Reading a nanobody interface on a nuclear transport factor 2 family protein

The nanobody covers a helical face of a nuclear transport factor 2 family protein from Chitinophagaceae, along with a neighbouring loop and strand. This surface mixes hydrophobic, polar and charged side chains.

Target sequence: MNKRNAELQSIKNTITLYIGGIYTGDIEMLRKAFHPKAMMYGTSPDNVTIVEIEGLYNFVASHKPLSETGEPHYCFISSIQYAGNAASVEMIGESAYGNDYTNYFQLLKIDGKWVIASKSYNATASKP

Starting nanobody: EVQLVESGGGLVQAGGSLRLSCVASGITVRKSIIAWYRQPPGNERDWVATIVGSYIDYADSVKGRFTVSRDNAKNTLYLQMNSLEPEDTATYYCWDFIRDIWGQGTLVTVSS

Predicted starting complex, target first:
């Protein structure tokens, strides 16, 4: 596996931890995906969210996991771009908590591991 | 205790199809991150596909030919392999991403 493909796979593995953590409600999976000082920025029709990443963990902990609600959480990574130790990832996440999300992740490679330093998103209500 | 057991390997001619199974115990496949890997003779293990929830990702070399699915009632993952090529010859493993647990593998041989 060439170096570029190995880096892209490593970035995808971090996003996979995020996807798995959301799907199962596993906060420790999310802690492995995010830097402890990560921030989350979100918009929805009537709201703006700007919180430390612990806010995501509290939200996930206060909701029934998607693995139990039957919400499929269709995820599609639409782009990965990286330069050196910095990366951005765009991911569509449909049917989660009644919403469809467009997620923008900013990642850093720290001590040989890609971690999410920032997540921003737009949320809209899922179609029935 | 967590255990993954692959089956369904065998000899198949190029262009043929084969379905592999990965039966899990000690974990619930629906709530797990599971990957398929393969190890060609004399080579390193190569990533094939990963599944978590409704998200499935495939290596470029198998896209369009291989399909991962789950049967939650049987606690089983499947790897449907179509349009097989001699280069697909390998021992195929399923792997629990979080727990770092491997199955014993099932050998697939694709003859030309």
């Amino acid at each position: 596996m060439n170096k570029r493909n190995a880096e892209l796979q490593s970035i995808k593995n971090t996003i996979t931890l995020y996807i798995g953590g959301i799907y199962t409600g596993d906060i420790e999976m999310l802690r492995k995906a995010f830097h402890p000082k990560a921030m989350m920025y979100g918009t929805s029709p009537d709201n703006v969210t700007i919180v430390e990443i612990e806010g995501l963990y509290n939200f996930v902990a206060s909701h029934k996991p998607l693995s139990e609600t039957g919400e499929p959480h269709y995820c599609f990574i639409s782009s990965i771009q990286y330069a050196g130790n910095a990366a951005s990832v765009e991911m569509i996440g449909e049917s989660a908590y009644g919403n469809d999300y467009t997620n923008y992740f900013q990642l850093l490679k720290i001590d040989g591991k890609w971690v999410i330093a920032s997540k921003s998103y737009n949320a809209t209500a899922s179609k029935p | 205790e967590v255990q993954l057991v692959e089956s369904g390997g065998g000899l198949v001619q190029a262009g043929g199809s084969l379905r592999l199974s990965c039966v899990a115990s000690g974990i619930t496949v629906r709530k797990s991150i599971i990957a398929w890997y393969r190890q060609p003779p004399g080579n390193e293990r190569d990533w094939v596909a990963t599944i978590v929830g409704s998200y499935i990702d495939y290596a470029d070399s198998v896209k369009g030919r291989f399909t991962v699915s789950r049967d939650n009632a049987k606690n089983t993952l499947y790897l449907q392999m179509n349009s097989l090529e001699p280069e697909d010859t390998a021992t195929y493993y399923c792997w629990d991403f979080i727990r770092d647990i491997w199955g014993q593998g099932t050998l697939v041989t694709v003859s030309s």

Every structure and binding effect here is computed by a predictive model, not measured. Residues are numbered sequentially along each chain, without an antibody numbering scheme. Substitutions are always in the nanobody, and each variant is built on and compared with the reference, the best design so far.

What does p.Tyr55Trp + p.Phe97Pro do to the starting design?

Prediction: Computed binding goes down sharply. In CDR2, Trp55 keeps tyrosine's packing against target Ile19, Cys75 and Ile77 and adds a hydrogen bond to the Cys75 backbone. In CDR3, Pro97 loses phenylalanine's contacts with target Asn13 and Leu17. That loss may be the cause, though neither substitution is isolated.

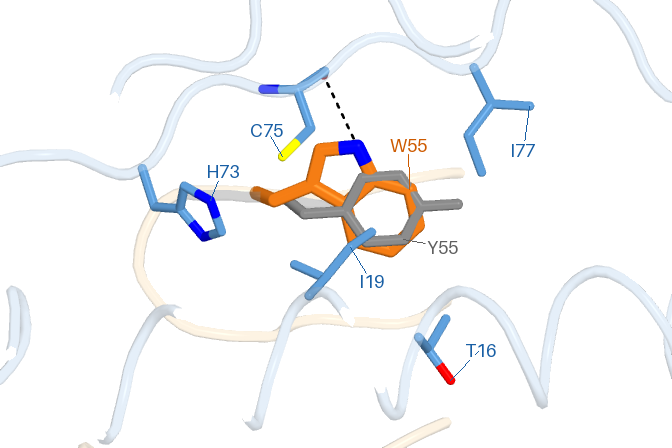
p.Tyr55Trp near target Ile19, Cys75 and Ile77, with the old side chain gray, the new one orange and target residues blue. Throughout, dashed lines are the polar contacts of just the one model drawn; some don't hold up in repeat predictions, and the text doesn't count them.

How does p.Thr50Lys + p.Tyr55Lys fare?

Prediction: Computed binding goes far down, and the model cannot place the nanobody reliably. In the reference, CDR2's Thr50 only grazes target Thr16, while Tyr55 lies on a largely hydrophobic patch. Lysine charges plausibly suit this surface poorly.

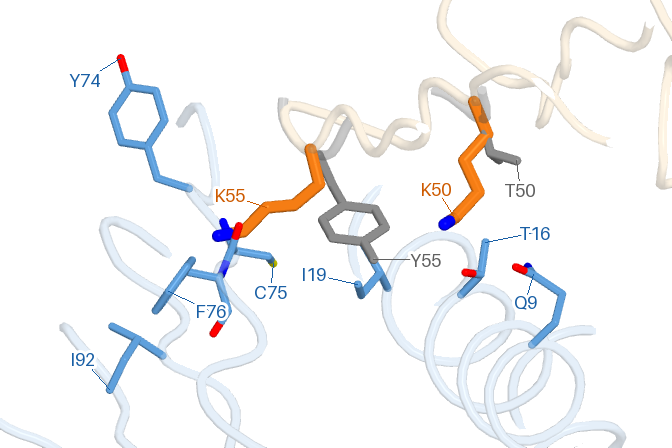
p.Thr50Lys + p.Tyr55Lys laid onto the earlier pose, near target Thr16, Ile19 and Cys75.

What happens with p.Asp57Gln?

Prediction: Computed binding goes down steeply, with no dependable pose. Asp57 in CDR2 forms a salt bridge with target Lys12. Neutral glutamine cannot supply that charge pairing, suggesting that the bridge anchors the interface.

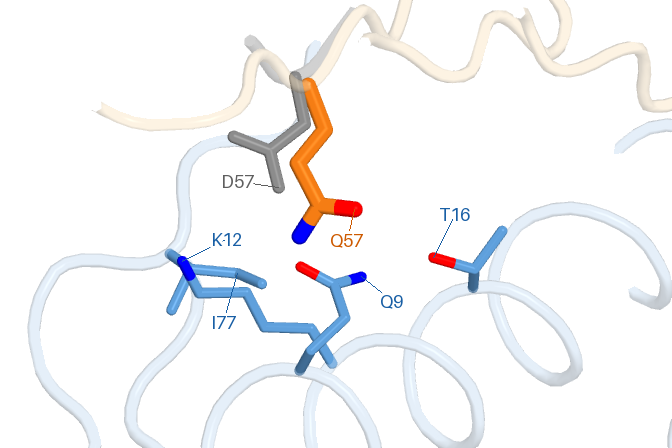
p.Asp57Gln near target Gln9 and Lys12.

And with p.Ser54Gln?

Prediction: Computed binding holds about level. Gln54 in CDR2 still rests against target Pro72 and Tyr74 but lacks serine's hydrogen bond to the Pro72 backbone, which therefore seems dispensable. Ser54 stays.

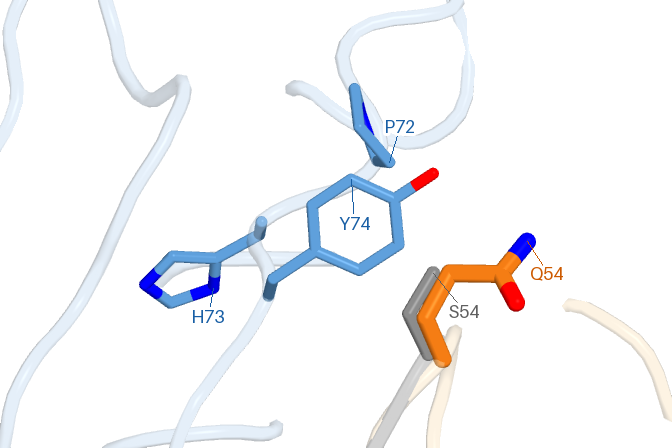
p.Ser54Gln beside target Pro72, His73 and Tyr74.

What follows from p.Arg30Ile + p.Ile98Val?

Prediction: Computed binding goes up, making this the reference. In CDR1, Ile30 trades arginine's hydrogen bond to the target Ser67 backbone for packing against Tyr23. Val98 in CDR3 keeps isoleucine's contact with target Met29. The nanobody's Lys31 also gains a salt bridge to target Glu68, and its Ile33 reaches Leu17. The credit cannot be divided between the substitutions.

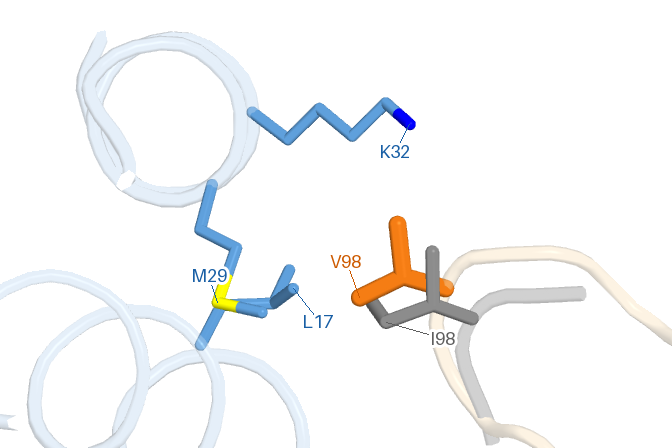
p.Ile98Val near target Leu17, Met29 and Lys32.

How does this reference respond to p.Tyr55Val?

Prediction: Computed binding goes down a long way. Tyrosine touches target Ile19 and Cys75, whereas valine reaches only Cys75. Neighbouring Ser54 also moves its hydrogen bond from target Pro72 to His73. Valine is probably too short to span the patch.

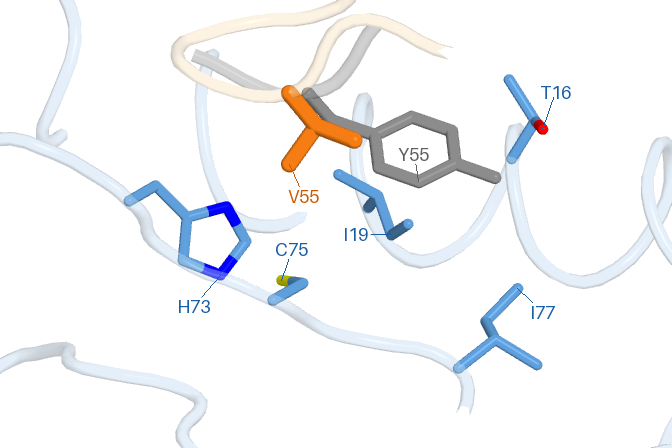
p.Tyr55Val near target Ile19, His73 and Cys75.

What comes of p.Ile30Thr + p.Asp57Gln?

Prediction: Computed binding goes down heavily. Thr30 merely brushes target Tyr23, where isoleucine packed. Gln57 hydrogen-bonds to target Gln9 but loses the Lys12 salt bridge. Given its earlier effect alone, p.Asp57Gln is the likelier cause.

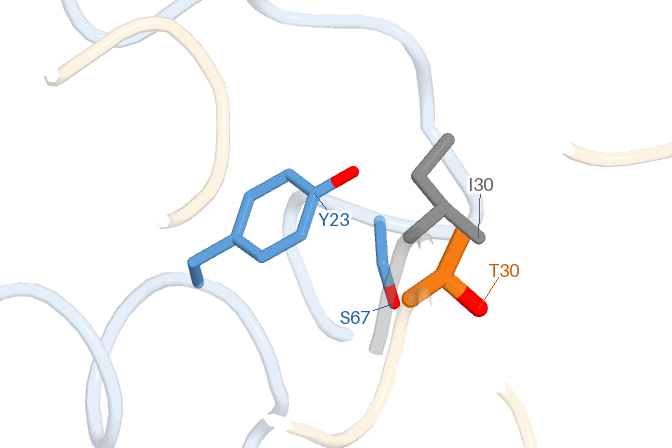
p.Ile30Thr near target Tyr23 and Ser67.

What about p.Ile30Glu + p.Ile33Met?

Prediction: Computed binding goes down, and the pose shifts. Glu30 replaces packing on target Tyr23 with a hydrogen bond from its own backbone. In CDR1, Ile33 touches target Thr16, Leu17, Gly20 and Met29, but methionine keeps only Met29. Compact, branched isoleucine may fit this helical surface better, although Glu30 could contribute.

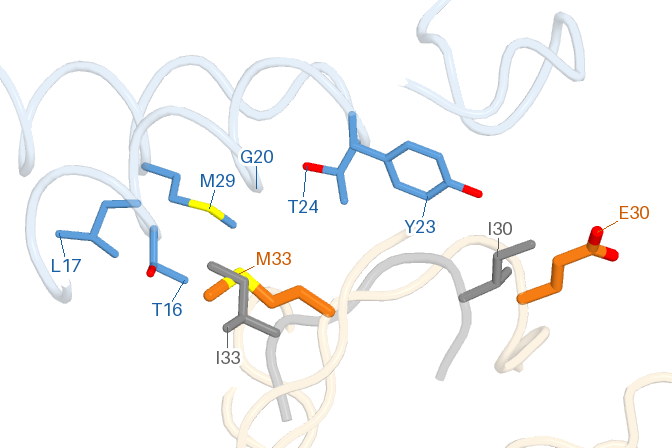
p.Ile30Glu + p.Ile33Met near target Thr16, Leu17, Gly20, Tyr23 and Met29.

What is the effect of p.Phe97Gln?

Prediction: Computed binding goes up, and Gln97 is carried forward. Phenylalanine lies against target Asn13, Thr16 and Leu17. Glutamine still packs against Asn13 and hydrogen-bonds to its backbone and to Thr16. An amide apparently suits these polar groups better than a ring does, even though the nanobody's Lys31 loses its salt bridge.

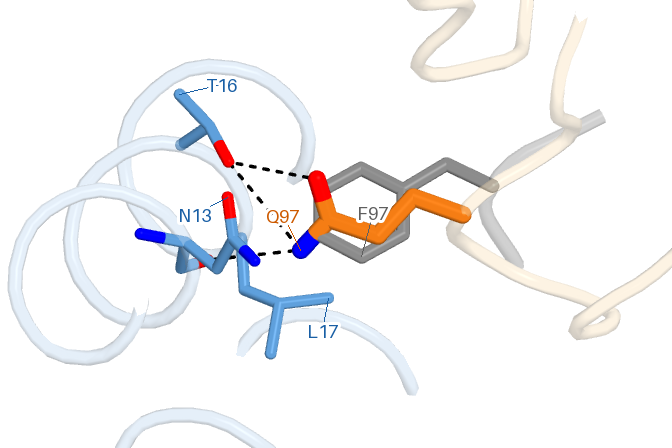
p.Phe97Gln beside target Asn13, Thr16 and Leu17.

Where does p.Lys31Tyr + p.Gln97Thr lead?

Prediction: Computed binding goes down greatly. Tyr31 settles against target Thr24 and Ser67, where lysine had little contact, but Thr97 makes no lasting contact and the nanobody's Ile30 leaves target Tyr23. Threonine, though polar, may be too short to make glutamine's hydrogen bonds. Its share of the drop is uncertain.

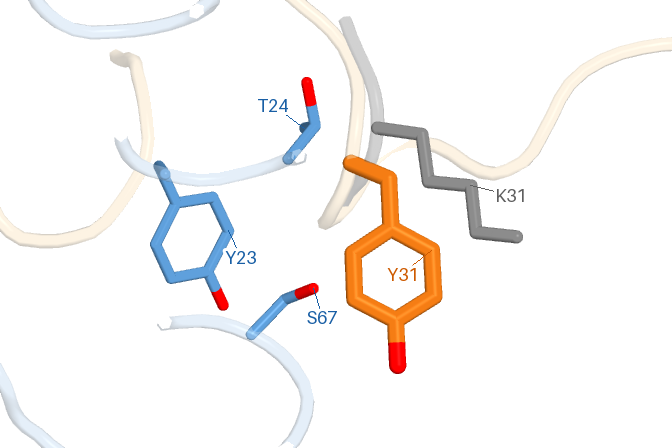
p.Lys31Tyr near target Tyr23, Thr24 and Ser67.

How does p.Ser54Gly + p.Tyr55Arg compare?

Prediction: There is a large step down in computed binding. Gly54 loses serine's hold on target Pro72. Arg55 packs against and hydrogen-bonds to target Cys75 but gives up Thr16 and Ile19. The nanobody's Asp57 salt bridge and the bond from its Gln97 to Thr16 also vanish, so losing the ring may unsettle the wider interface.

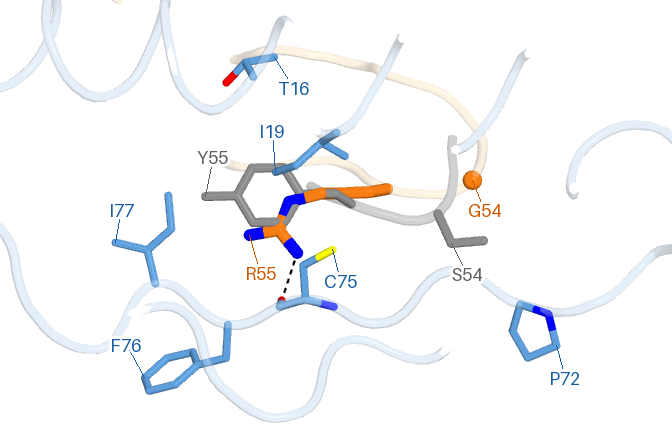
p.Ser54Gly + p.Tyr55Arg near target Thr16, Ile19, Pro72 and Cys75.

What does p.Lys31Tyr + p.Ile33Phe bring?

Prediction: Computed binding goes down substantially, with a shifted pose. Tyr31 meets target Ser67, while Phe33 keeps Thr16 and Met29 and exchanges Leu17 for Gly20. The nanobody's Val52 slides off target Thr16 and Ile19. The added bulk may displace the loops, with either ring responsible.

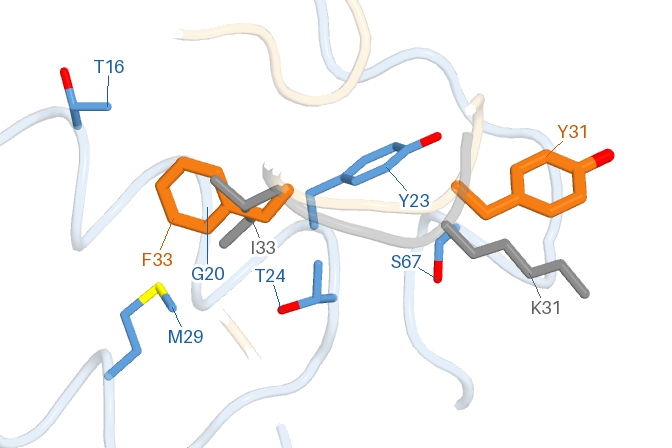
p.Lys31Tyr + p.Ile33Phe near target Thr16, Gly20, Met29 and Ser67, with the old binder laid onto the new pose.

What results from p.Ile30Arg + p.Val98Trp?

Prediction: Computed binding goes up, and both substitutions enter the reference. Arg30 replaces packing on target Tyr23 with hydrogen bonds to Tyr23 and the Ser67 backbone. Valine's side chain packs only against target Met29, while Trp98 spreads across Leu17, Glu28, Met29 and Lys32. Broader coverage plausibly helps, but the pair is judged together.

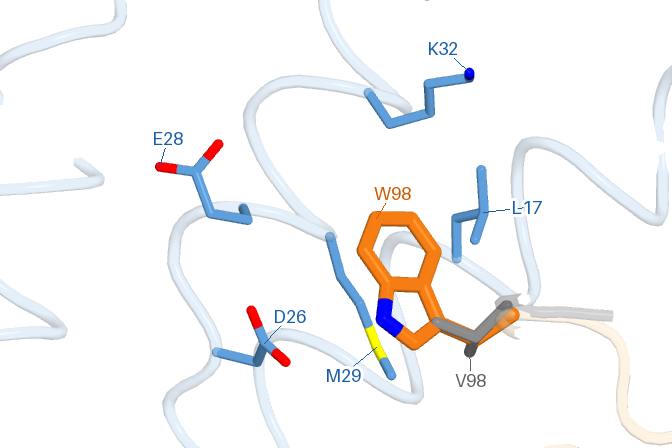
p.Val98Trp near target Leu17, Glu28, Met29 and Lys32.

How is p.Arg30Tyr + p.Val52Pro received?

Prediction: Computed binding goes down by a wide margin. Tyr30 rests on target Ser67 without arginine's hydrogen bonds. Pro52 in CDR2 keeps target Ile19 and adds Thr16, yet the nanobody's Ser54 and Tyr55 lose packing. Proline's restricted backbone may distort the loop, though it is not tested alone.

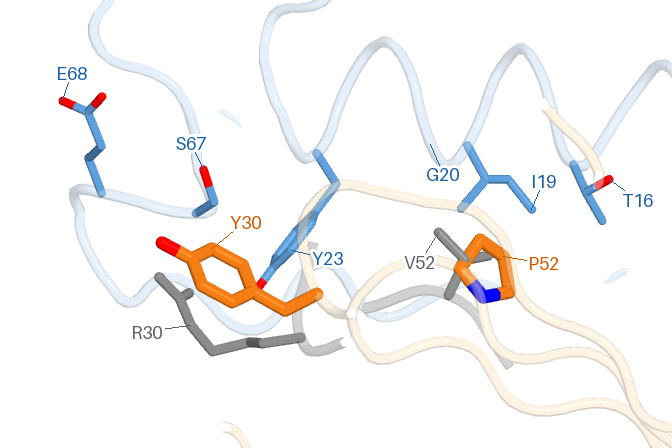
p.Arg30Tyr + p.Val52Pro near target Thr16, Ile19, Tyr23 and Ser67.

What does p.Tyr55Val do in this background?

Prediction: Computed binding goes down, less severely than before. Of tyrosine's target partners Thr16, Ile19, Cys75 and Ile77, valine retains only Cys75, and neighbouring Ser54 lets go of Pro72. Reach again appears to matter.

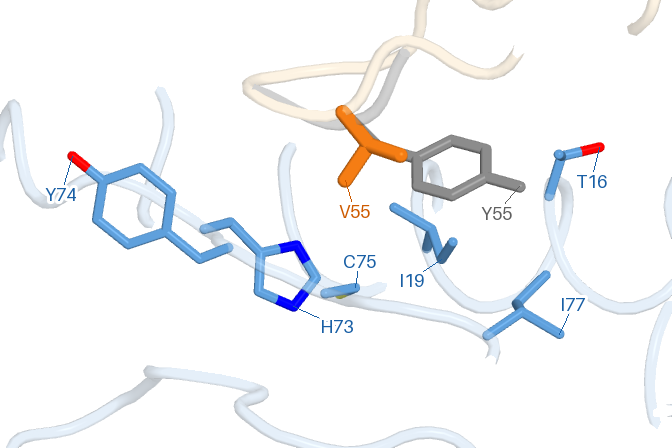
p.Tyr55Val near target Thr16, Ile19, Cys75 and Ile77.

What happens under p.Arg30Gly + p.Ser54Gly?

Prediction: Computed binding barely moves, and the reference stands. Gly30 loses arginine's hydrogen bonds, while Gly54 bonds to target Pro72 backbone to backbone. Neither original side chain seems essential, which points to positions 98 and 55, respectively, in the earlier pairs p.Ile30Arg + p.Val98Trp and p.Ser54Gly + p.Tyr55Arg.

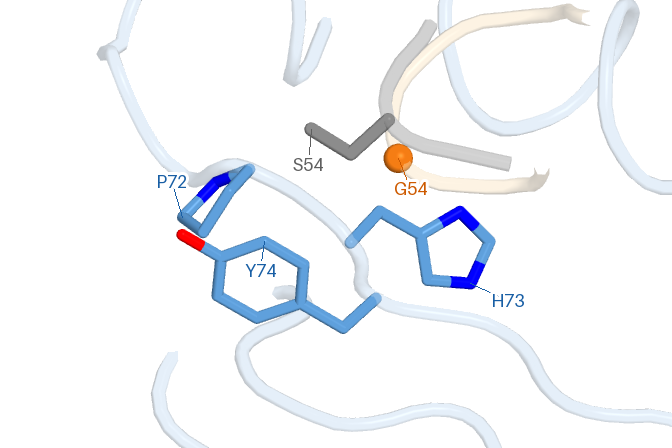
p.Ser54Gly beside target Pro72, His73 and Tyr74.

And under p.Ser54Trp + p.Trp98Val?

Prediction: Computed binding stays about the same, so neither is kept. Trp54 extends along target Glu71 through Tyr74 and hydrogen-bonds to the Glu71 backbone in place of Pro72. Val98 retreats to target Met29 alone. A gain at one site may offset a loss at the other.

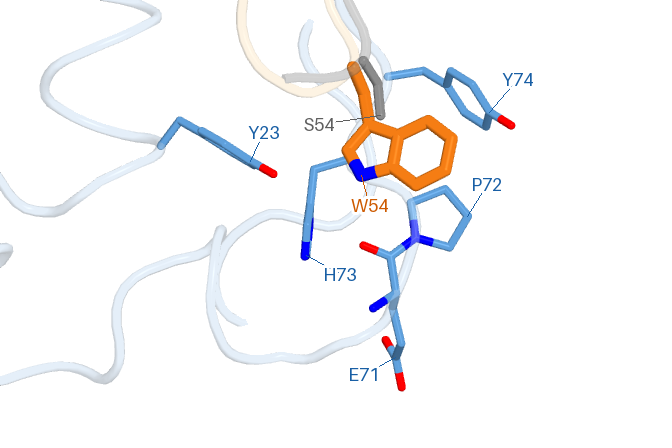
p.Ser54Trp along target Glu71, Pro72, His73 and Tyr74.

What difference does p.Trp98Tyr make?

Prediction: Computed binding is essentially unchanged, and Trp98 remains. Tyrosine keeps target Met29 and Lys32 while losing Leu17 and Glu28, suggesting that a smaller ring covers enough of this patch.

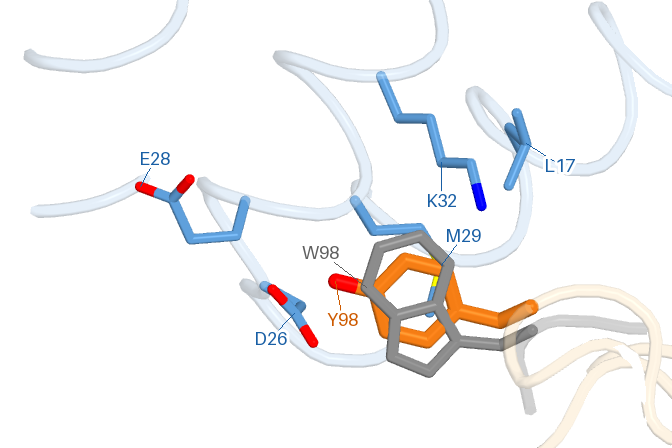
p.Trp98Tyr near target Leu17, Glu28, Met29 and Lys32.

The best design overall carries p.Phe97Gln + p.Ile98Trp relative to the start, with position 30 back at arginine. Its computed binding is far higher, and its interface is predicted with confidence.

Final nanobody: EVQLVESGGGLVQAGGSLRLSCVASGITVRKSIIAWYRQPPGNERDWVATIVGSYIDYADSVKGRFTVSRDNAKNTLYLQMNSLEPEDTATYYCWDQWRDIWGQGTLVTVSS

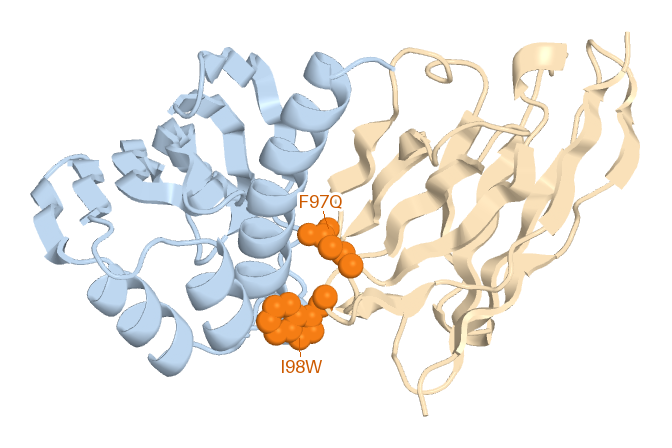
The final complex, with the target pale blue, the nanobody pale orange and side chains that differ from the start as orange spheres.

What does this target want from a binder? The predictions favor an acidic Asp57 facing target Lys12, the broad ring of Tyr55 over target Ile19, Cys75 and Ile77, and an amide at position 97 that reaches target Asn13 and Thr16. With less certainty, they favor tryptophan or tyrosine at 98 over target Met29 and Lys32, and compact, branched Ile33 and Val52 against the helical face. Nanobody positions 30 and 54 appear more tolerant.

The predictions argue most directly against neutralizing Asp57 or shortening Tyr55. Charges at 50 or 55, proline at 52 or 97, threonine at 97, tyrosine at 31 and methionine or phenylalanine at 33 also look unfavorable, though each appears only alongside another substitution.